# Binding a Neisseria adhesin through its loops and charges

How does a helical protein grip a surface where acidic and basic side chains sit close to tyrosine rings and a glycine-rich loop? Charged groups need partners to repay the water they lose, while glycines offer little but backbone. That is the problem posed by this site on an adhesin from Neisseria. All the structures and binding effects discussed here come from computer prediction, and none from a laboratory test.

The target: MIAACATHIPASGFYADESYAKRSEGYDWVGIDIAQIDREHYRVTVNSRSDTNRPTCSGNFTARVVGRDTLQVDSEQGPFQLVFGKDSLTIDSEEDDRILYYFCRGGASLIGEYHKFR

The starting design, a 93-residue minibinder: KKYKSRRKKLKKFRKSLPEEQADILEKILDDFLKEMGFDPDDRKDRAVFYKILDKSSDIISIENLKELLELFPKDKEAYKKKLKELIEKLKNQ

Predicted starting complex, target first:
């Protein structure tokens, strides 16, 4: 019963990379929305700038709680993790982080740190 | 660990570009996909190509991407010639 063991994962939130604060200056950005579905599952939605015909990154996943600060997505291309800090999350894959380019275009990837905005 | 550094380099380069140049970089990488026989709109094809890119970082290097980025809007013939040269190196390695 992982949820009963005090998690550090908020029930909801929007996290974005460093460029999000500069979006009005024309910088490309990626954002991560999380929303808890139930005790053990989260909806994870990848957003990116919306002013192009195609998003830089996209994705909509069901993630499961695998630790006090960790969600895992079992994507069709392999598993990856969201590891939460106080006001941040980090996306990486212990197994194969190359899959994190699959969800992006133009040399972008989901890899890295995202800071909480909401 | 070694391949994480190469992916961080590409991500850092992309993040250093204004939006308009990042869009051009996307088109350049799409052109690589097309010339290699891949569909740039297919996620599986993009994943395969990026694995090739990771292994061929000396051919599809940041320096070569910068040159293509400069040529793309200024000289389409030079752009196509440079792109073809890099594609031939990829196919012959």
């Amino acid at each position: 019963m992982i949820a009963a063991c005090a998690t550090h994962i908020p029930a909801s939130g929007f996290y974005a990379d460093e460029s999000y604060a500069k979006r009005s200056e024309g910088y490309d950005w990626v954002g991560i929305d999380i929303a808890q579905i139930d005790r053990e599952h989260y909806r994870v939605t990848v957003n990116s700038r919306s002013d192009t015909n195609r998003p830089t990154c996209s994705g909509n996943f069901t993630a499961r709680v695998v630790g006090r600060d960790t969600l895992q997505v079992d994507s069709e291309q392999g598993p990856f993790q969201l590891v939460f800090g106080k006001d941040s999350l980090t996306i990486d894959s212990e197994e194969d982080d190359r899959i994190l380019y699959y969800f992006c275009r133009g040399g972008a990837s989901l890899i890295g740190e995202y800071h909480k905005f909401r | 660990k070694k391949y994480k550094s190469r992916r961080k380099k590409l991500k850092k380069f992309r993040k250093s570009l204004p939006e308009e140049q990042a869009d051009i970089l996307e088109k350049i990488l799409d052109d690589f996909l097309k010339e290699m026989g891949f569909d740039p709109d297919d996620r599986k094809d993009r994943a395969v190509f990026y694995k090739i890119l990771d292994k061929s970082s000396d051919i599809i290097s940041i320096e070569n991407l910068k040159e293509l980025l400069e040529l793309f809007p200024k000289d389409k013939e030079a752009y196509k010639k440079k792109l073809k040269e890099l594609i031939e190196k990829l196919k012959n390695q």

The binder meets the target with its first three helices. Helix 1 reaches target D97 and D28, helix 2 faces R49 and R105, and helix 3 lies against R98, Y101 and Y102. All three approach the target loop from C104 to A108. Every edit is made in the binder, and each variant is built on the running best and compared with it.

## The glycine loop and the end of helix 1

Do L to D at position 10, K to E at 15, P to N at 40 and K to R at 44 together affect binding? They seem to: predicted binding weakens, and we keep the starting design. Binder L10 originally rests on target G107, and binder K15 pairs with target D17. Acids could be unwelcome in either place, but the variant has no reliable pose and no edit can be singled out.

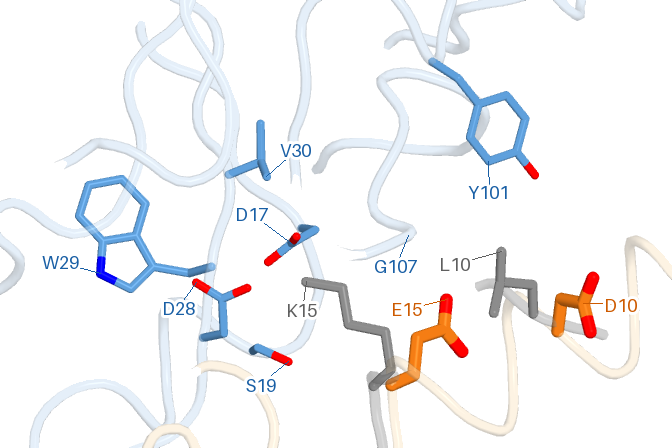
K to E at 15 and L to D at 10, overlaid on the earlier pose near target D17, D28 and G107, with old side chains gray, new ones orange and target residues blue. Throughout, dashed lines are the polar contacts of just the one model drawn; a bond that most other predictions lack is treated as absent in the text.

True or false: Y to E at position 50, in helix 3, would favor binding. False; it is predicted to disfavor binding, and is dropped. The tyrosine lies against target Y101 and G107 and hydrogen-bonds to the G107 backbone. Glutamate yields no dependable pose, perhaps because it brings a charge against a ring and backbone that cannot compensate it.

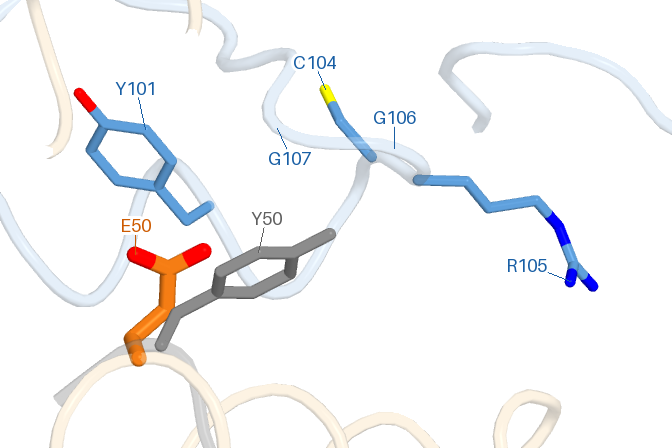
Y to E at position 50, with target Y101 and C104 to G107.

Could you check whether K to A at position 15 with P to K at 18 gives the target a stronger partner? Yes, a stronger one by prediction, and it becomes the running best. Position 15 gives up its salt bridge to target D17 and hydrogen bond to the D28 backbone. In the following loop, binder K18 leans on target Y27, where proline only grazed G26. The salt bridge looks dispensable, though the edits share the credit.

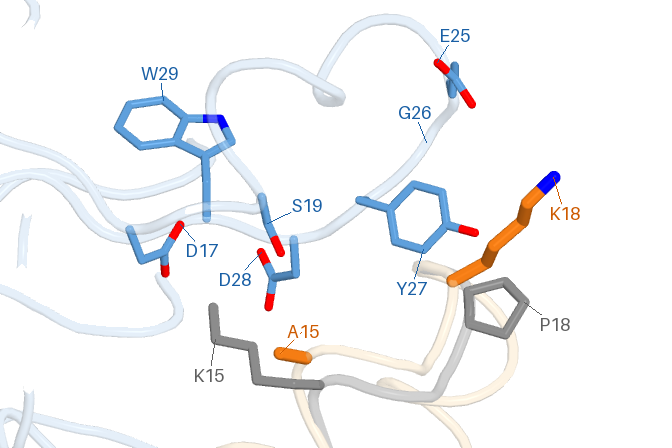
K to A at 15 and P to K at 18, near target D17, G26, Y27 and D28.

## Helix 4 and the target's arginines

If L to I at position 69 were made, would binding suffer? No, it is expected to hold steady, and the running best stands. This position in helix 4 makes no lasting contact with the target as either residue.

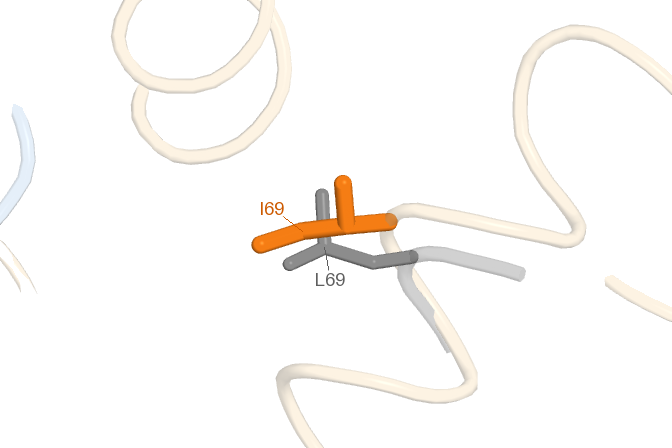
L to I at position 69, with no target residue near enough to draw.

What happens to predicted affinity with R to G at position 46 and A to D at 47? It holds steady, and neither edit is kept. Binder R46 sits near the like charge of target R105, and binder A47 touches target R98 and Y102. Neither replacement keeps a steady contact, so relief from repulsion may offset lost packing.

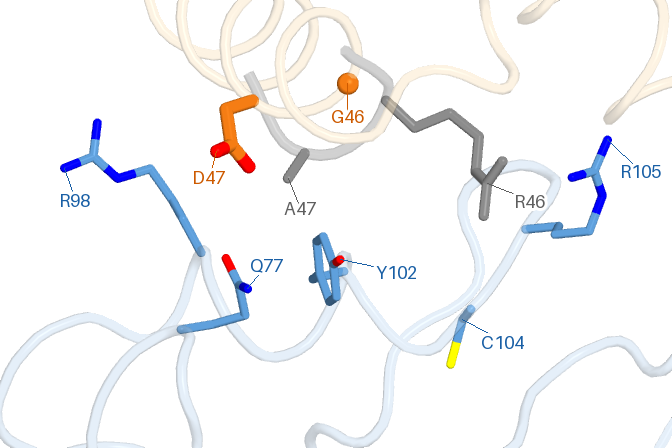
R to G at 46 and A to D at 47, near target R98, Y102 and R105.

Tell me whether E to K at position 26, in helix 2, affects binding. It doesn't appear to in the prediction, so glutamate stays. The swap removes salt bridges to target R54 and R105 and puts a positive charge near R49. Yet lysine hydrogen-bonds to the R54 backbone and lies along R105 and G106, which may compensate.

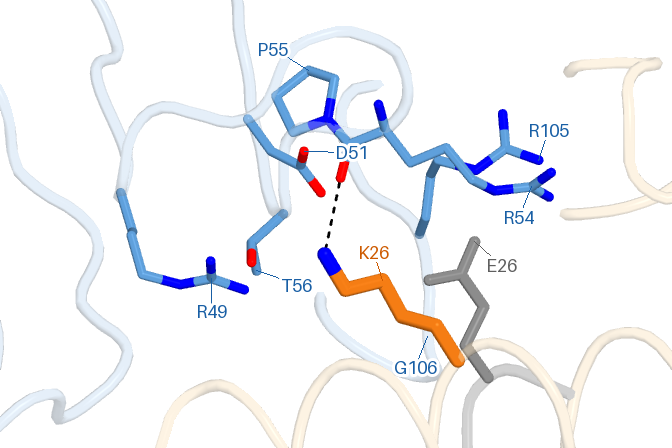
E to K at position 26, with target R49, R54, R105 and G106.

## Contacts across helices 1, 2 and 3

True or false: K to R at position 4, R to I at 14, R to I at 43 and V to W at 48 would together favor binding. False; the prediction turns against them, and all are discarded. Beforehand, binder K4 pairs with target D92, binder R14 with target D28, and binder R43 hydrogen-bonds to target S58, while binder V48 is marginal. With no trustworthy new pose, the cause stays open.

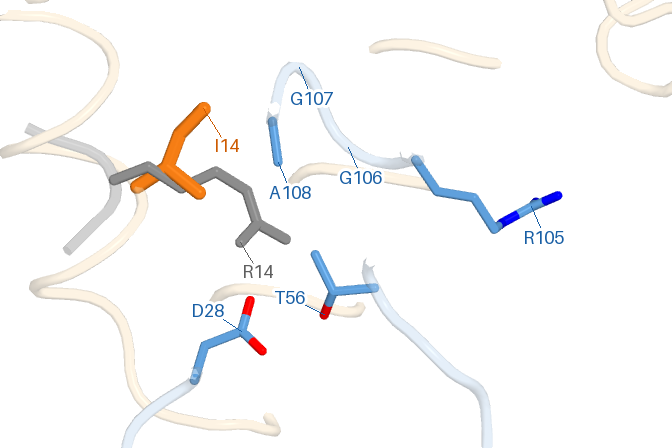
R to I at position 14, with target D28 and G106 to A108.

Does K to Y at position 18 with E to Y at 26 give the target a stronger partner? No, a far weaker one by prediction, and we leave it behind. No convincing pose remains to replace the contacts of binder K18 with target Y27, or binder E26 with target R54 and R105. Since position 26 tolerates lysine, ring bulk at either position is a likelier culprit than the lost acid.

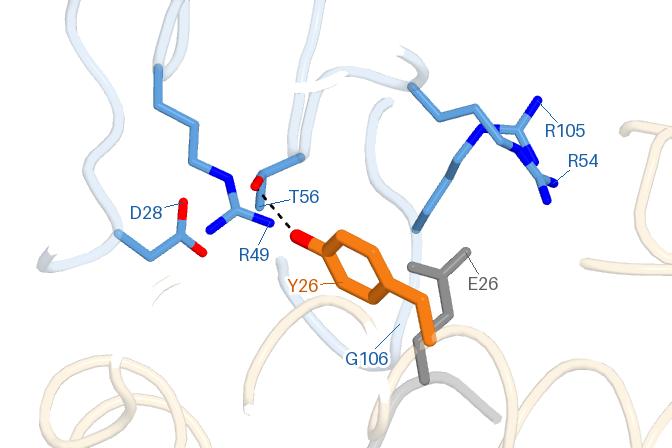
E to Y at position 26, with target R49, R54, R105 and G106.

If we made L to D at position 29, R to L at 43, A to L at 47 and V to Y at 48, would binding suffer? Yes, it is predicted to, so the running best remains. Binder D29 still meets target G106, placing a charge where a hydrocarbon was. Binder L43 keeps target Y102 but loses the bond to S58, while binder L47 and Y48 make little or no contact. Larger nonpolar side chains do not guarantee more packing.

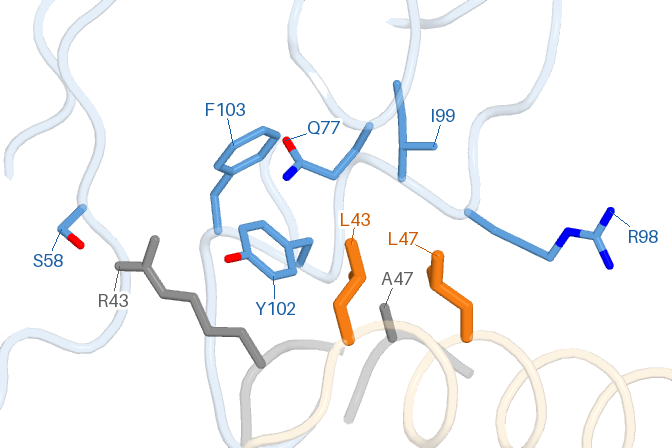
R to L at 43 and A to L at 47, near target S58, R98, I99 and Y102.

Describe the change in predicted affinity from L to F at position 10, in helix 1. It rises, and this variant becomes the running best. Leucine by now only brushes target Y101 and G107, whereas phenylalanine settles onto G107. Glycine leaves its backbone exposed, and a flat ring plausibly covers it better.

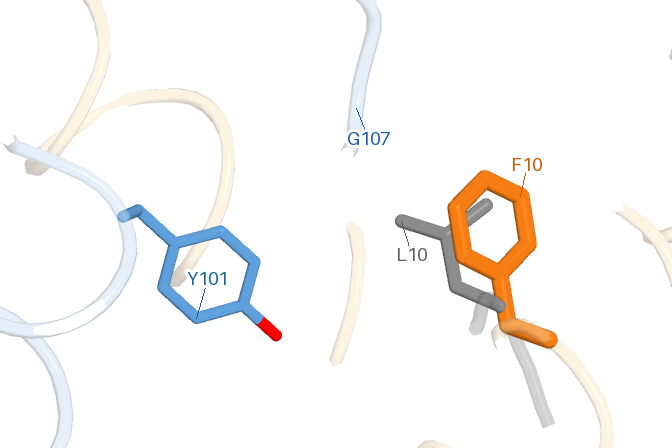
L to F at position 10, with target Y101 and G107.

## Helix 3 and the target's tyrosine-bearing helix

Does K to R at position 51 affect binding? It doesn't seem to: the prediction is about the same, and the edit is set aside. Both residues lie against target R98, but the lysine's salt bridge to target D97 is lost, and arginine comes near R98's like charge. These shifts apparently matter little here.

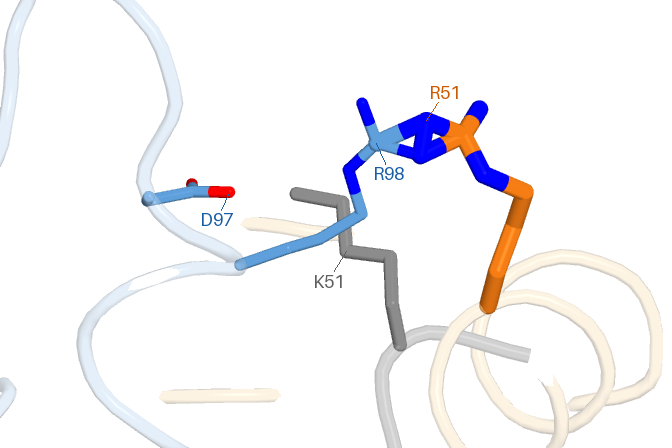
K to R at position 51, with target D97 and R98.

True or false: S to A at position 16 with Y to A at 50 would favor binding. False; predicted binding is essentially unaffected, and we keep neither. Position 16 only skims target Y27 either way. Binder A50 loses the tyrosine's hydrogen bonds to target G106 and G107, but touches R98 and Y101, while binder F49 now covers target G107. The earlier trouble with glutamate therefore probably reflects its charge more than the missing ring.

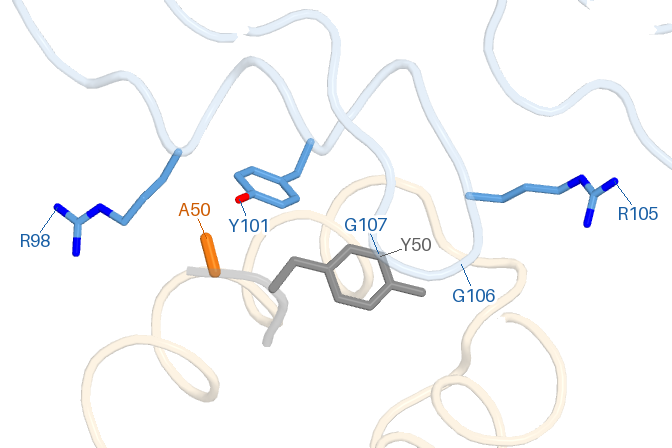
Y to A at position 50, with target R98, Y101, G106 and G107.

## Around target D28, Y102 and the glycine loop

Could you check whether R to M at position 14 with A to R at 22 makes a stronger partner? No, an equivalent one in the prediction, and it is not adopted. Methionine gives up the salt bridge to target D28 and the bond to the G106 backbone, resting on G107 and A108. Binder R22 takes over the pairing with D28, possibly balancing the exchange.

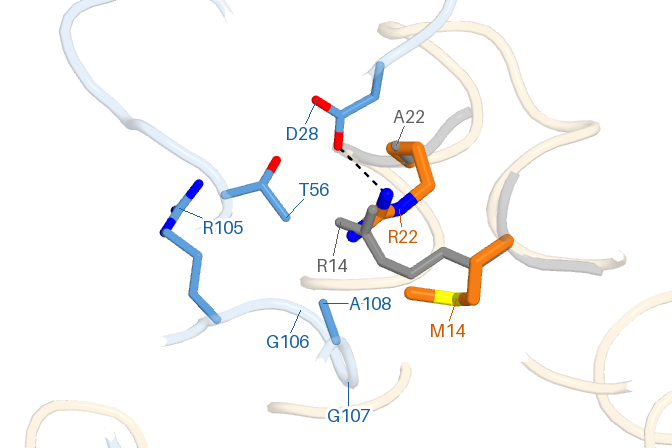
R to M at 14 and A to R at 22, near target D28 and G106 to A108.

Would binding suffer from K to R at position 12 with A to T at 47? No, it is expected to hold steady, leaving the running best in place. Position 12 loses only a glancing contact with target E18. Threonine, like alanine, stays at the fringe of target R98, Y101 and Y102.

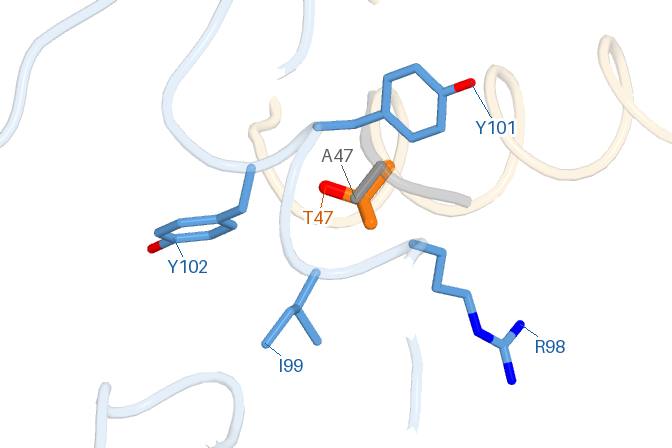
A to T at position 47, with target R98, Y101 and Y102.

How does predicted affinity respond to K to R at position 12, E to Q at 19, L to E at 29 and R to W at 46? It falls steeply, and the variant is dropped. No credible pose survives. In the running best, binder E19 hydrogen-bonds through its backbone to target G26, binder L29 covers target G106, and binder R46 bonds to the target C104 backbone. Arginine at 12 has just been tolerated, so suspicion falls on the other edits.

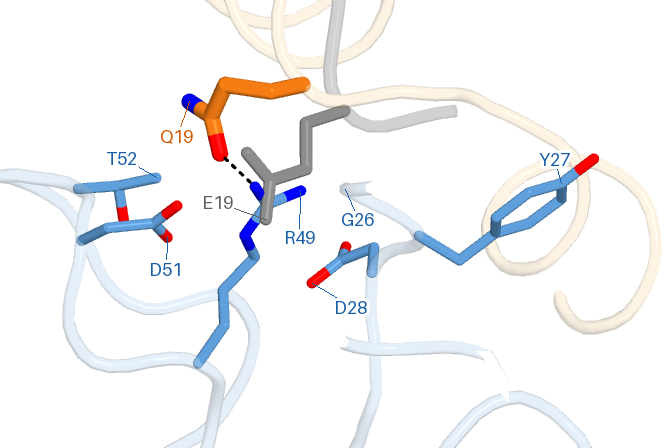
E to Q at position 19, with target G26, D28 and R49.

Tell me whether R to L at position 14, R to P at 43, K to F at 44 and K to R at 51 affect binding. They seem to: predicted binding improves, giving a new running best. Binder L14 keeps the contact with target A108 while shedding arginine's bonds to D28 and G106. Binder P43 stays on target Y102, now joined by binder F44, and binder R51 retains the bridge to target D97 and reaches Y101. Since R51 alone changed little, the added nonpolar packing may matter more.

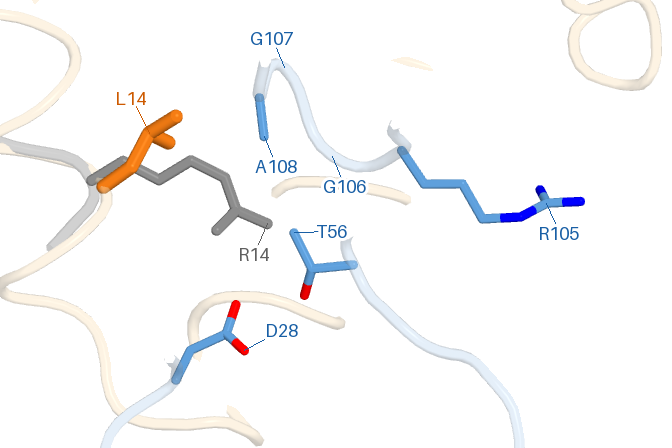
R to L at position 14, with target D28 and G106 to A108.

True or false: E to D at position 26 with V to T at 48 would favor binding. True, as predicted, and both edits join the running best. The shorter acid keeps the salt bridges to target R54 and R105 and adds a hydrogen bond to the G106 backbone. Binder D30 now pairs with the same arginines. Binder T48 only grazes target R98, so aspartate is the likelier contributor, though it is not tested alone.

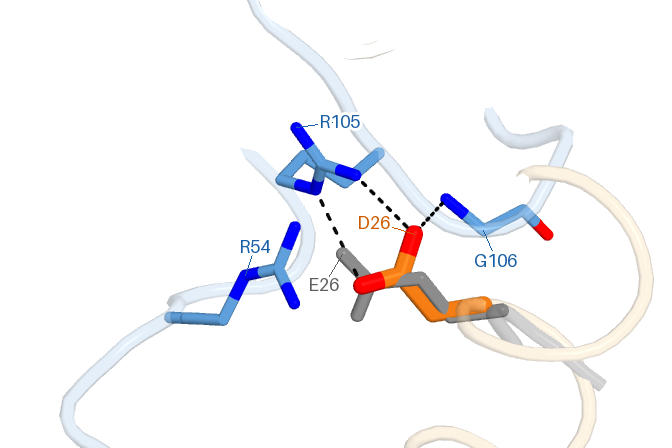
E to D at position 26, with target R54, R105 and G106.

Would K to L at position 8 with L to R at 14 give the target a stronger partner? No, a much weaker one by prediction, and neither edit is kept. Position 8 has no steady contact either way. Binder R14 regains target D28 but sits near the positive R105, and binder D26 loses its bridge to target R54. Arginine may disturb this charge network, although an indirect effect of position 8 cannot be excluded.

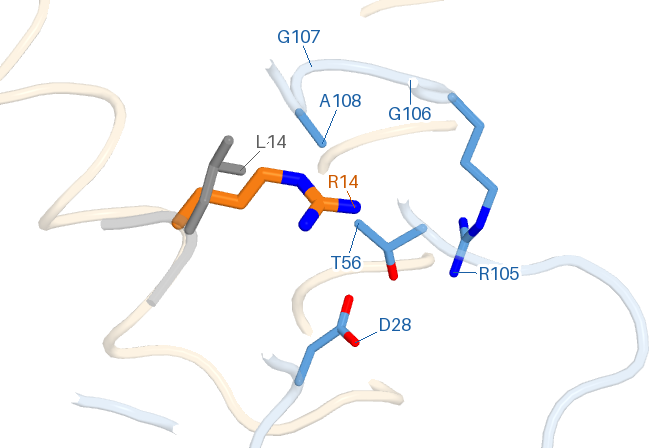
L to R at position 14, with target D28 and R105 to A108.

## What the target asks of a binder

The best design overall is the one completed by D26 and T48. It has a confidently modelled interface and is predicted to bind far better than the start.

Its sequence: KKYKSRRKKFKKFLASLKEEQADILDKILDDFLKEMGFDPDDPFDRATFYRILDKSSDIISIENLKELLELFPKDKEAYKKKLKELIEKLKNQ

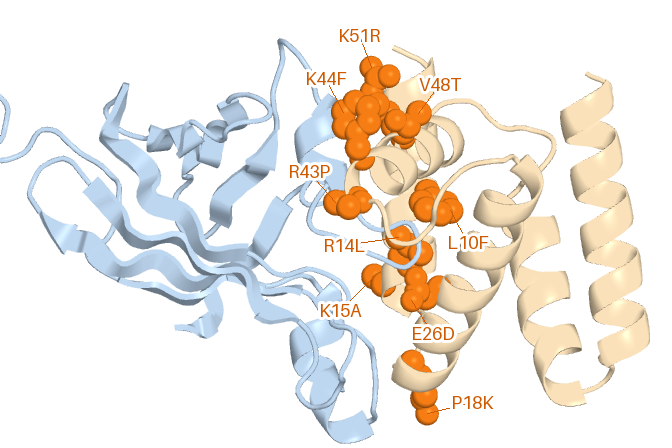
The final complex, with the target pale blue, the binder pale orange and side chains that differ from the start as orange spheres.

The predictions favor uncharged cover for the target's G106 to A108 stretch, supplied by binder F10, L14, L29 and Y50. The ring at 10 has the clearest support, while position 50 also tolerates alanine.

Around that patch, the favored design matches charges. Binder D23 meets target R49, binder D26 and D30 meet target R54 and R105, and binder R7, R51 and K55 meet target D97. A short acid looks best at 26, though lysine is tolerated. Binder residues 15 to 19 hold the target's S19 and G26 to D28 largely through backbone bonds, with alanine favored at 15 and lysine at 18. Binder P43, A47 and Y50 lie against the target's tyrosines.

The predictions argue against glutamate at 50 and, less certainly because other edits accompany them, acids at 10 or 29, tyrosines at 18 and 26 together, bulky aromatics at 46 or 48, and restoring arginine at 14. On this target, an extra salt bridge is no assurance of better predicted binding.